Reshaping the interface of a minibinder against a Limnobacter peroxiredoxin

The target was a peroxiredoxin family protein from Limnobacter, possibly a single domain of it. The site was a patch where a helix, strands and neighboring loops presented hydrophobic side chains among charged ones.

Target sequence: MNQSMLMRTGRAMFMALSVVVLGACFSKQAPQMIFKTITGQTIAPADYQGQVMLVNFWATSCTTCVKEMPGIVDTYNTFKDQGFRTVAVAMSYDRPDYVLNFAETRKLPFDVALDLDGSIAKAYDDVKITPTSYLINRKGEIIKTYVGEPEFQALHGLIQQALAEKP

Starting binder, 63 residues: DDFYEKYQGKFYKTEFYPEMLGDARKLIEKYRENGLDIKSEKTSKKYDKEYKEMFKKYAKKLQ

Folding the sequences together gives this model.
Amino acid sequence: MNQSMLMRTGRAMFMALSVVVLGACFSKQAPQMIFKTITGQTIAPADYQGQVMLVNFWATSCTTCVKEMPGIVDTYNTFKDQGFRTVAVAMSYDRPDYVLNFAETRKLPFDVALDLDGSIAKAYDDVKITPTSYLINRKGEIIKTYVGEPEFQALHGLIQQALAEKP
Amino acid sequence: DDFYEKYQGKFYKTEFYPEMLGDARKLIEKYRENGLDIKSEKTSKKYDKEYKEMFKKYAKKLQ
């Protein structure tokens, strides 16, 4: 009677442990995208593998995007030497010449990509609202999504944690 | 503007995309070297006309 209950209790405990392990496996992988920058460079998945990355969707016509941009620049400059990367993806409806002019006059220090066919925004769960940002860890997992301006102190804390983790 | 929307996505997939960006940069630099803001009320009308003419050159390459 007690041995039969112990064996059933042991199986239930293994099932509970299995549920916990499955929950840990639900981290969403960022889509494997190629970015074409305003400098004519191509950034393939191999070029950002193992880095912590912020993918920022913006437009030159987006007042909130423009207002937050100094904070995005500060974030990049704070962590750039530790394996942190930023790609600012201009929405498909933005003009390439306006994006070029903005990036050059504001001296944006990170990669600025165009998404003229909308394929990147679509792959990132059909982004329609700007600014929208994705924080991606060294394993390529999306660990945070920001719709609107992030709280930069909290963002910096998450970047630090992600940078301390192994690929 | 429907004209740009019609062709922008198609350019993105072509070998002419980097060339178009280069021509756009040259046009912006022309105005910048003369101290002109391409988005200003004084300048934007003339600039946008020149940009549209440049863009039409690339739109013809898709036909």
């Amino acid at each position: 009677m007690n041995q039969s209950m112990l064996m059933r209790t042991g199986r239930a405990m293994f099932m509970a442990l299995s549920v916990v392990v499955l929950g840990a496996c639900f981290s969403k992988q960022a889509p494997q995208m190629i970015f074409k920058t305003i400098t004519g460079q191509t950034i393939a998945p191999a070029d950002y593998q193992g880095q912590v990355m912020l993918v920022n969707f913006w437009a030159t016509s987006c007042t909130t995007c423009v207002k937050e941009m100094p904070g995005i620049v500060d974030t990049y400059n704070t962590f750039k030497d530790q394996g942190f990367r930023t790609v600012a993806v201009a929405m498909s409806y933005d003009r390439p010449d306006y994006v070029l002019n903005f990036a050059e006059t504001r001296k944006l220090p990170f990669d600025v990509a165009l998404d003229l066919d909308g394929s990147i925004a679509k792959a990132y769960d059909d982004v329609k609202i700007t600014p929208t940002s994705y924080l991606i860890n060294r394993k390529g997992e999306i660990i945070k999504t920001y719709v609107g301006e992030p709280e930069f102190q909290a963002l910096h804390g998450l970047i630090q944690q992600a940078l301390a983790e192994k690929p | 503007d429907d004209f740009y929307e019609k062709y922008q996505g198609k350019f993105y997939k072509t070998e002419f995309y980097p060339e178009m960006l280069g021509d756009a940069r040259k046009l912006i630099e022309k105005y910048r070297e003369n101290g002109l803001d391409i988005k200003s009320e004084k300048t934007s009308k003339k600039y946008d006309k020149e940009y549209k003419e440049m863009f039409k050159k690339y739109a013809k390459k898709l036909q």

All structures and effects on binding were computed, so they were presumably reasonable estimates, but none was measured. Each design was made from the best so far, the baseline, and compared with it. Below, Lys36, Thr60 and residues numbered above 90 belong to the target, and the rest to the binder unless marked otherwise.

1. The first design carried p.Lys39Arg, at a loop lysine that only grazed Tyr98. It ranked about the same as the start and was not kept. Arg39 rested against Tyr98 and hydrogen-bonded to Thr60, but these added contacts brought no evident gain.

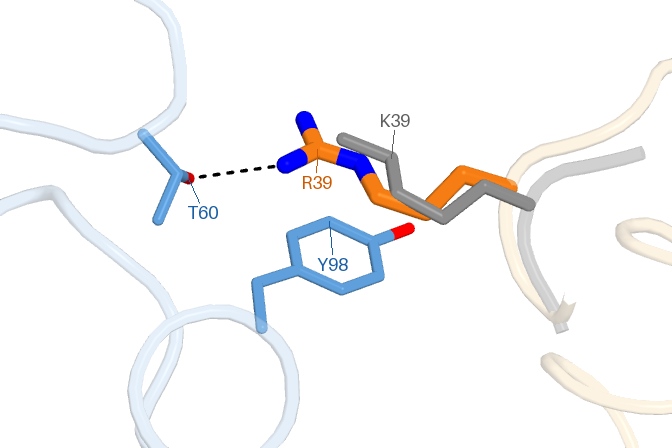
The p.Lys39Arg replacement near Thr60 and Tyr98, with the old side chain gray, the new one orange and target residues blue. Only one of the repeated predictions is pictured each time, with dashes for its possible hydrogen bonds; the discussion ignores those that don't recur across predictions.

2. Next came p.Tyr12Arg + p.Arg25Lys + p.Lys39Gln. Tyr12, in a loop, lay against Lys36, Leu114, Leu116 and Asp117, hydrogen-bonding through its backbone to Lys36 and to the backbone of Leu114. Arg25, in helix 2, bonded to the backbone of target Ile38 and formed a salt bridge with Glu104; Lys39 brushed Tyr98. The design was a far poorer predicted binder. Arg12 touched only Asp117, Lys25 kept the backbone bond but lost the bridge, and Gln39 leaned on Tyr98. The losses at either 12 or 25 could have been responsible.

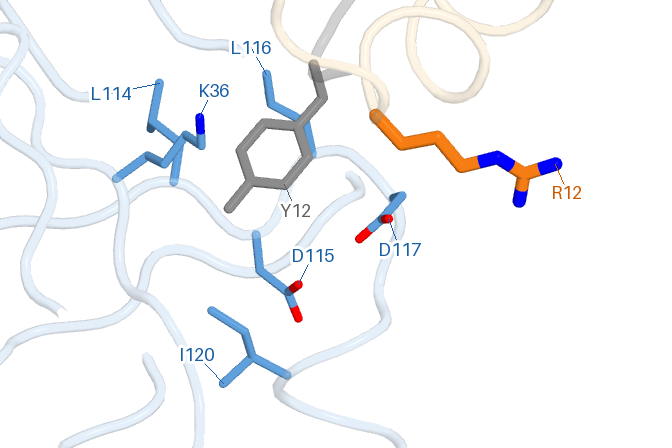
The p.Tyr12Arg replacement beside Lys36, Leu114, Leu116 and Asp117.

3. In p.Gln8His + p.Ala24Gly + p.Arg32Gln, the original Gln8 of helix 1 bonded to the Ser92 backbone and touched Leu116. In helix 2, Ala24 skimmed Asp97 and Leu100, and Arg32 paired with Glu104. The combination was computed to be strongly unfavorable. His8 touched Pro96 and Leu116 without the backbone bond, Gly24 had no lasting contact, and Gln32 traded the salt bridge for a hydrogen bond to Asn101. Besides these losses, glycine may have loosened the helix.

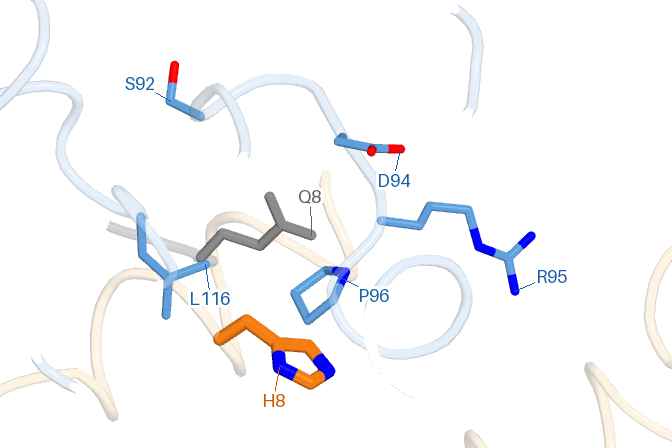
The p.Gln8His replacement near Ser92, Asp94, Pro96 and Leu116.

4. The replacement p.Ala24Leu enlarged the alanine lying just off Asp97 and Leu100. It ranked worse. Leu24 reached Pro96, while Met20 lost its own contact there and other contacts shifted. Since glycine had also appeared in a poorer design, alanine may simply have suited the available space.

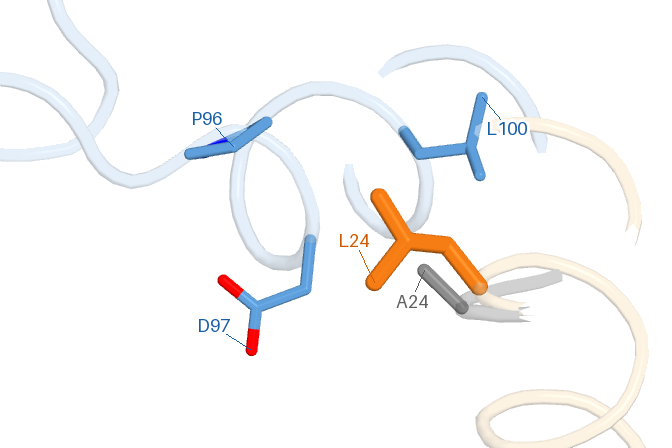
The p.Ala24Leu replacement facing Pro96, Asp97 and Leu100.

5. The design p.Tyr12Phe + p.Arg25Gln + p.Asp48Ile altered the tyrosine bonded to Lys36 and Leu114, the arginine bridging to Glu104, and a helix 3 aspartate that paired with Arg95 and hydrogen-bonded to Tyr98. It ranked far worse. No reliable binding geometry emerged, so new contacts could not be read. Removing a hydroxyl together with complementary charges plausibly cost too much polar anchoring.

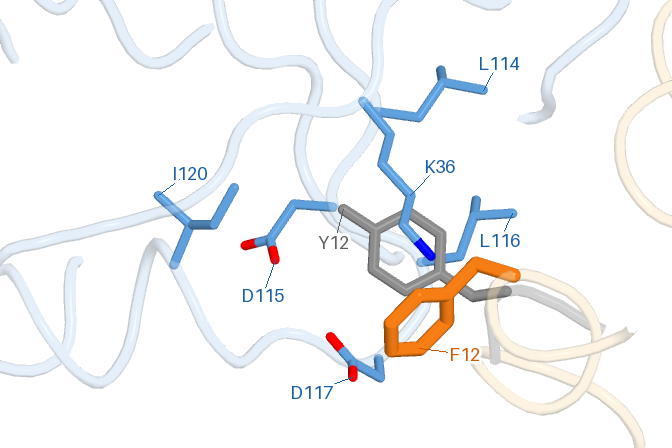
The p.Tyr12Phe replacement overlaid on the baseline pose, near Lys36, Leu114, Leu116 and Asp117.

6. With p.Glu29Arg, a helix 2 residue lacking any stable target contact had its charge reversed. Predicted binding was essentially unchanged, and the start remained the baseline. Arg29 formed a salt bridge with Glu104, perhaps a redundant one given Arg25 and Arg32. Gln8 and Asp48 meanwhile lost their hydrogen bonds to Ser92 and Tyr98.

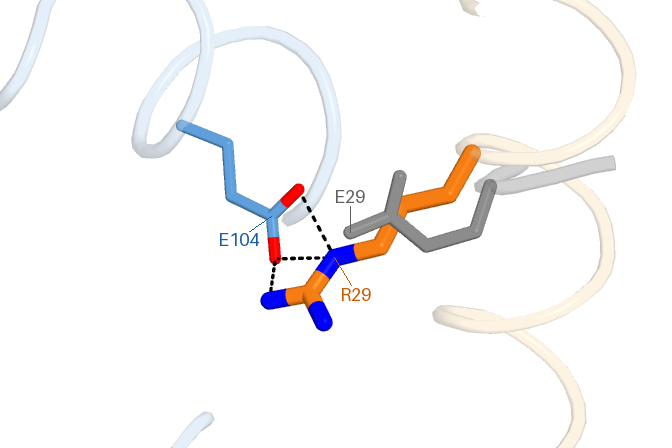
The p.Glu29Arg replacement next to Glu104.

7. The combination p.Tyr12Gln + p.Ile28Val + p.Glu29Arg changed the tyrosine spread between Lys36 and Asp117, a helix 2 isoleucine touching Asp97, Leu100 and Asn101, and the noncontacting glutamate. It was predicted to stabilize the complex, and all three replacements entered the baseline. Gln12 kept the bond to Lys36 and hydrogen-bonded to the backbones of both Leu114 and Leu116. Val28 gave up Leu100, which Arg25 now touched, and Arg29 paired with Glu104. Glutamine's amide, which can both donate and accept hydrogen bonds, offered an attractive explanation, although its effect was not isolated.

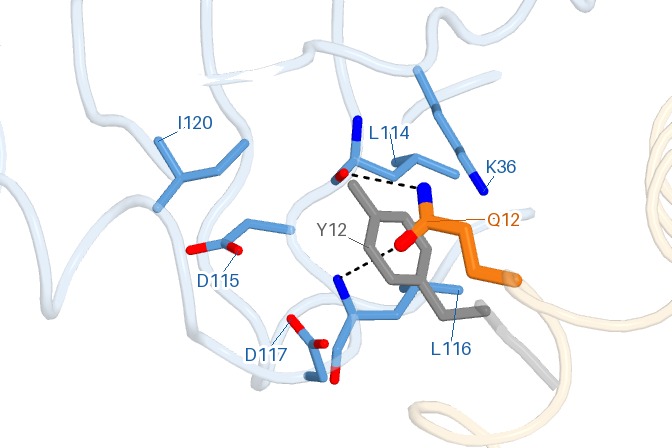
The p.Tyr12Gln replacement among Lys36, Leu114, Leu116 and Asp117.

8. In p.Tyr4Met + p.Gln12Asp + p.Lys39Arg, the outgoing residues were a helix 1 tyrosine against Arg95, the glutamine bonded to Leu114 and Leu116, and the lysine now resting on Tyr98. The design ranked far below the baseline. Met4 found no consistent partner, and Arg39 again reached Thr60. Asp12 lost the bonds to both leucines and placed a negative charge near Asp117, so repulsion probably added to the damage.

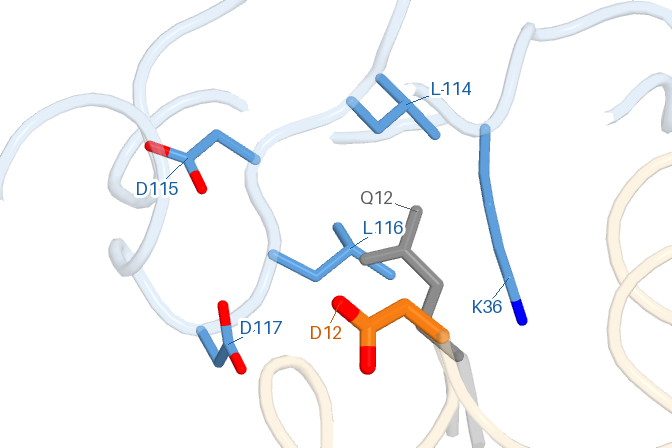
The p.Gln12Asp replacement near Lys36, Leu114, Leu116 and Asp117.

9. The replacement p.Tyr47Trp involved a helix 3 tyrosine that lay against Asp97 and hydrogen-bonded to it. This was predicted to destabilize the complex severely. The binder could no longer be placed with confidence. Tryptophan is bulkier and lacks the hydroxyl, so it probably could not reproduce the fit to the aspartate.

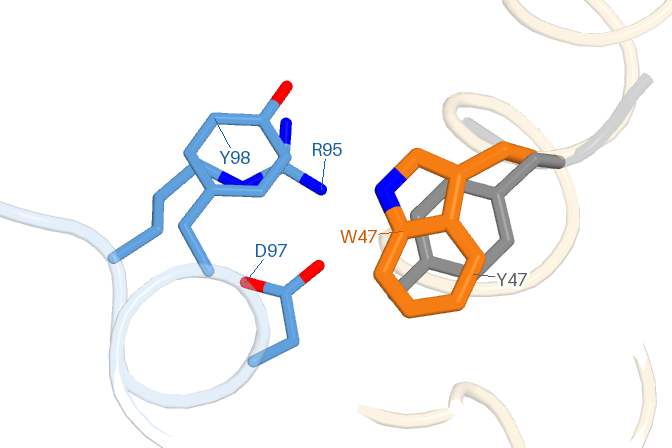
The p.Tyr47Trp replacement overlaid on the baseline pose, near Arg95, Asp97 and Tyr98.

10. With p.Gln12Asn, the side chain bonded to the Leu114 and Leu116 backbones was shortened by one carbon. The result was a poorer predicted binder. Asn12 retained its backbone bond to Lys36, but hydrogen-bonded to Asp117 in place of the leucines. The amide apparently needed glutamine's reach.

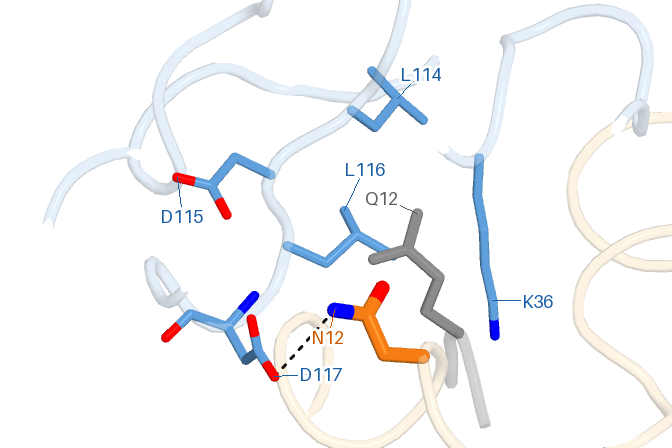
The p.Gln12Asn replacement beside Lys36, Leu114, Leu116 and Asp117.

11. The design p.Tyr51Leu exchanged a helix 3 ring lying across Arg95 and Asp97. The change was computed to be unfavorable. Leu51 touched only Asp97, and Gln8 lost a bond to the Asp94 backbone. A broad aromatic face probably covered the arginine in a way that leucine could not.

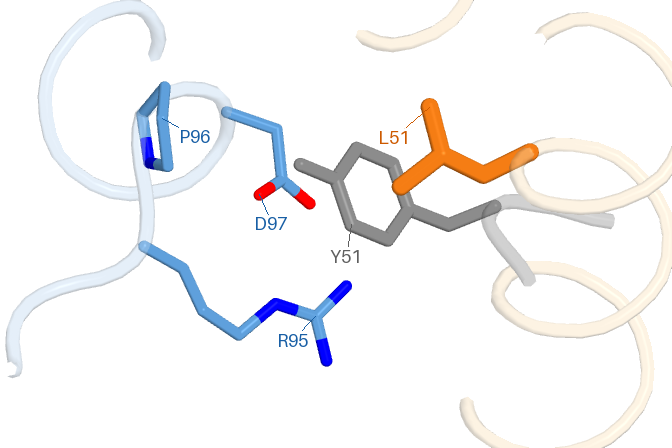
The p.Tyr51Leu replacement facing Arg95, Pro96 and Asp97.

12. In p.Tyr4Trp + p.Gln12Ile + p.Tyr51Asn, both original tyrosines touched Arg95, Tyr51 also met Asp97, and Gln12 bonded to the leucine backbones. This design ranked far worse. Trp4 spread over Arg95, Pro96 and Asp97, while Asn51 bonded to Asp97 but left Arg95. Ile12 fitted against Lys36, Leu116 and Asp117, but its side chain could not hydrogen-bond. Extra packing seemingly failed to make up for the losses at 12 and 51.

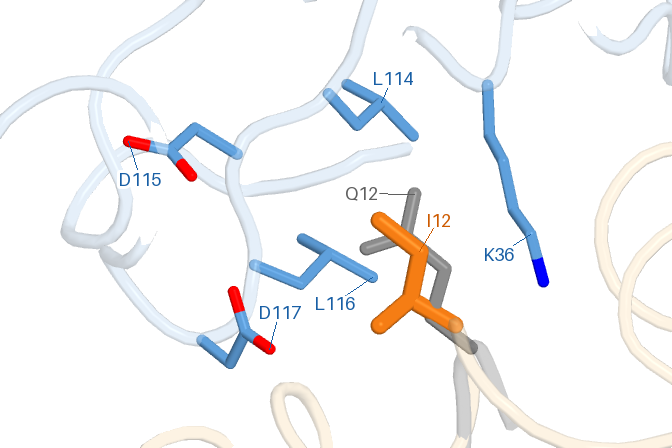
The p.Gln12Ile replacement among Lys36, Leu114, Leu116 and Asp117.

13. Next was p.Tyr17Leu + p.Arg25Glu + p.Ile38Leu. Tyr17, in helix 2, touched Leu116; Arg25 engaged target Ile38, Leu100 and Glu104; and the binder's loop residue Ile38 lay against Tyr98 and Asn101. Predicted binding was much poorer. The complex had no dependable arrangement. A glutamate facing Glu104 was a likely cause, though the other replacements may have contributed.

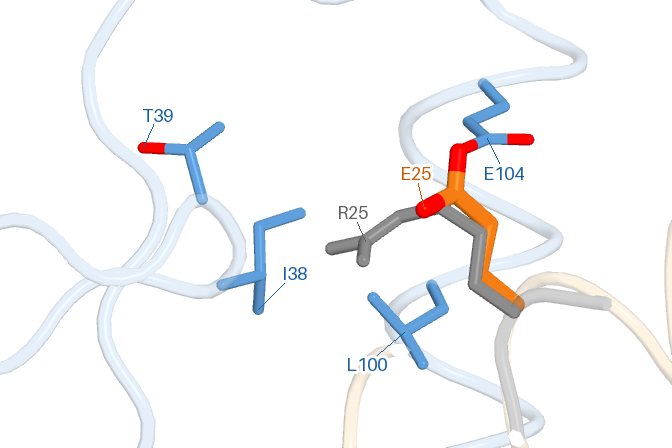
The p.Arg25Glu replacement overlaid on the baseline pose, near target Ile38, Thr39, Leu100 and Glu104.

14. The replacement p.Lys39Arg was tried alone on the current baseline, where the lysine leaned on Tyr98. The ranking hardly moved, and lysine stayed. Arg39 kept that contact and added the bond to Thr60. As in design 1, a further hydrogen bond did not amount to better predicted binding.

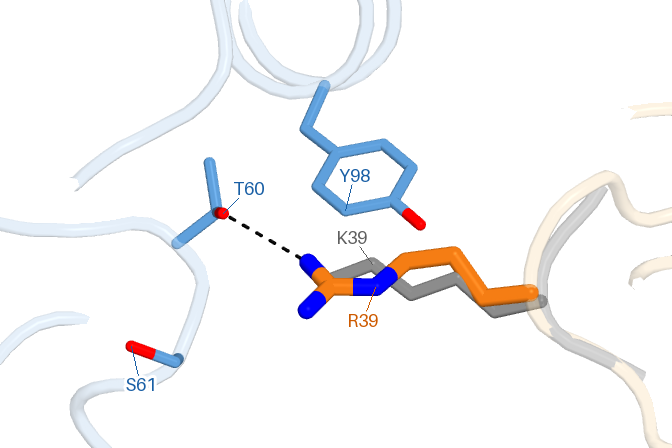
The p.Lys39Arg replacement near Thr60, Ser61 and Tyr98 of the target.

15. The design p.Arg25Glu + p.Ile38Lys + p.Asp48Asn altered the arginine paired with Glu104, the binder isoleucine against Tyr98 and Asn101, and the aspartate paired with Arg95. It was computed to be highly unfavorable. Its placement on the target was uncertain. Every replacement probably worsened the electrostatics: Glu25 faced an acid, Asn48 lacked the charge to pair with Arg95, and Lys38 put a charge into a packing position.

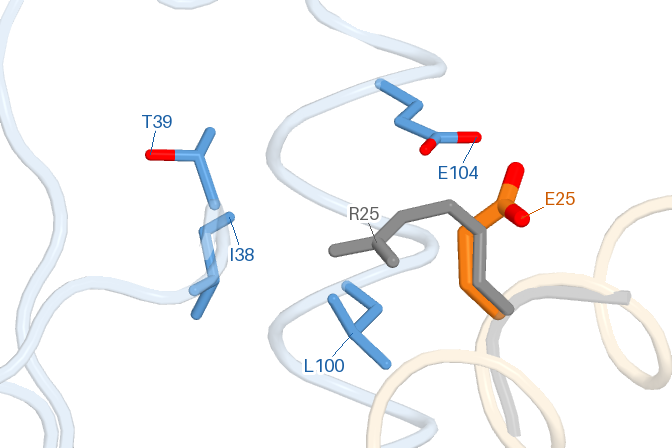
The p.Arg25Glu replacement superimposed on the baseline pose, beside target Ile38, Thr39, Leu100 and Glu104.

16. With p.Met20Phe, a ring took the place of a helix 2 methionine that had no persistent target contact in the baseline. The design ranked better and became the baseline. Phe20 settled against Pro96, although Tyr17 lost touch with Leu116. Aromatic rings stack well on proline, and the stiffer side chain probably held this contact more steadily than methionine.

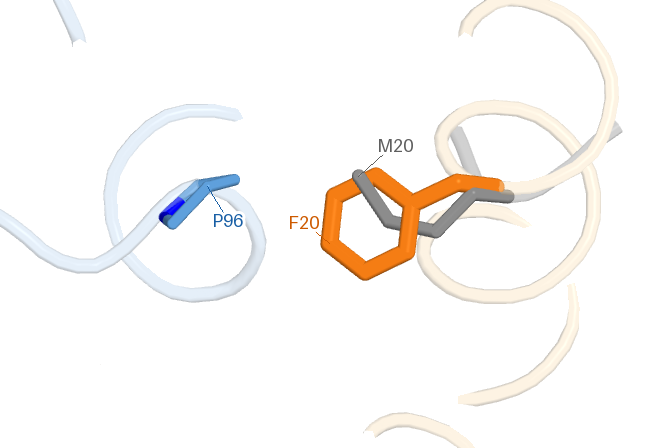
The p.Met20Phe replacement next to Pro96.

17. The replacement p.Phe20His exchanged the ring on Pro96 for a smaller, polar one. It was predicted to destabilize the complex greatly. His20 made no sustained contact, and in helix 1, Glu5 left Tyr93 and Gln8 lost its bond to Asp94. A ring alone was evidently insufficient; size and hydrophobicity seemed to matter.

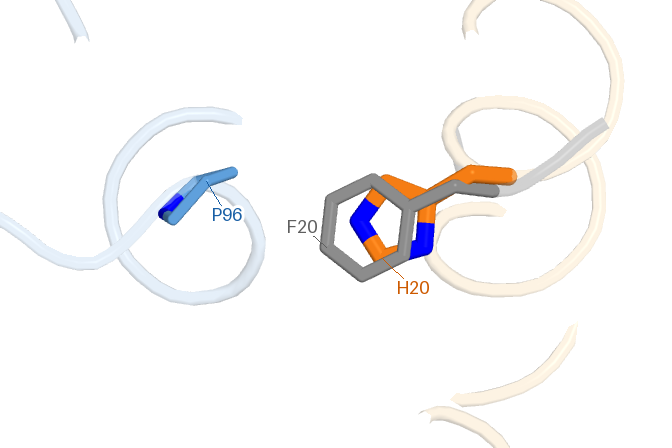
The p.Phe20His replacement next to Pro96.

18. In p.Gln12Asp + p.Lys13Glu + p.Leu21Asn, the old residues were the glutamine bonded to Leu114 and Leu116, a loop lysine grazing Lys36 and Asp117, and a helix 2 leucine against target Ile38. The design ranked far worse. No trustworthy pose was obtained. Acids near Asp117 and a polar residue facing isoleucine were both plausible liabilities.

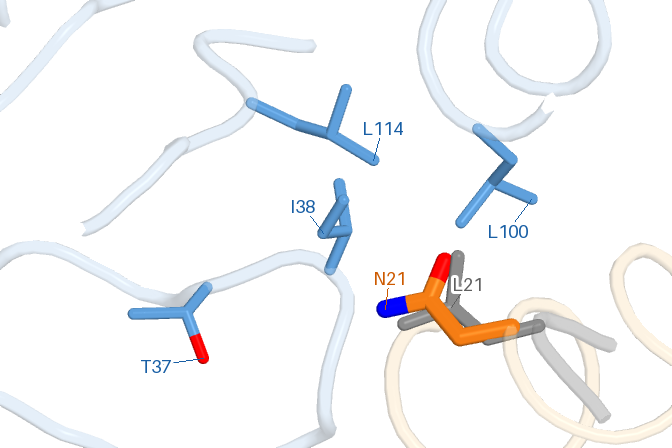
The p.Leu21Asn replacement near target Thr37, Ile38, Leu100 and Leu114.

19. The design p.Leu21Phe + p.Arg25Ala + p.Asp48Glu changed the leucine on target Ile38, the arginine spanning that residue's backbone, Leu100 and Glu104, and the aspartate bridging to Arg95. It was a poorer predicted binder and was set aside. Phe21 extended to Pro96, Leu100 and Leu114, and Glu48 kept the bridge while bonding to Tyr98. Ala25, however, merely skimmed Leu100, and the loss of arginine's polar contacts probably outweighed any gains.

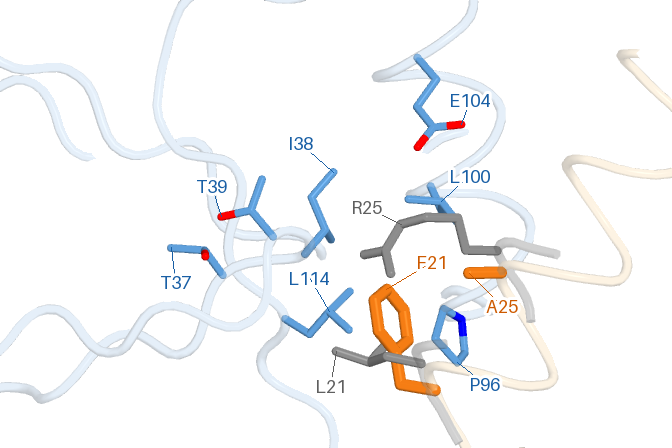
The p.Leu21Phe and p.Arg25Ala replacements near target Ile38, Pro96, Leu100, Glu104 and Leu114.

The best overall was design 16, which carried p.Tyr12Gln + p.Met20Phe + p.Ile28Val + p.Glu29Arg. It ranked far better than the start, with a confidently predicted interface.

Final binder: DDFYEKYQGKFQKTEFYPEFLGDARKLVRKYRENGLDIKSEKTSKKYDKEYKEMFKKYAKKLQ

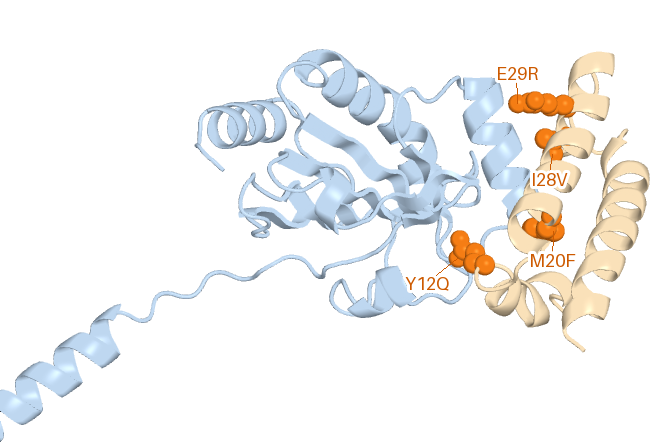
The whole final complex, with the target pale blue, the binder pale orange and side chains that differ from the start as orange spheres.

For this target, the predictions favored glutamine at binder position 12, long enough to bond to the Leu114 and Leu116 backbones, and a large hydrophobic ring at 20 against Pro96. Tyrosines at 47 and 51 suited Asp97 and Arg95. The best design also retained Gln8 along the Ser92 and Asp94 backbones, aliphatic residues at 21, 28 and 38, an acid at 48 for Arg95, and arginines facing Glu104. Every design lacking Arg25 ranked worse, though it was never replaced alone.

The predictions disfavored a shorter amide at 12, histidine at 20, leucine at 24 or 51, and tryptophan at 47. On evidence from combined replacements, they also argued against acids near Glu104 or Asp117. Extra polar contacts from 29 or 39 made little computed difference on their own.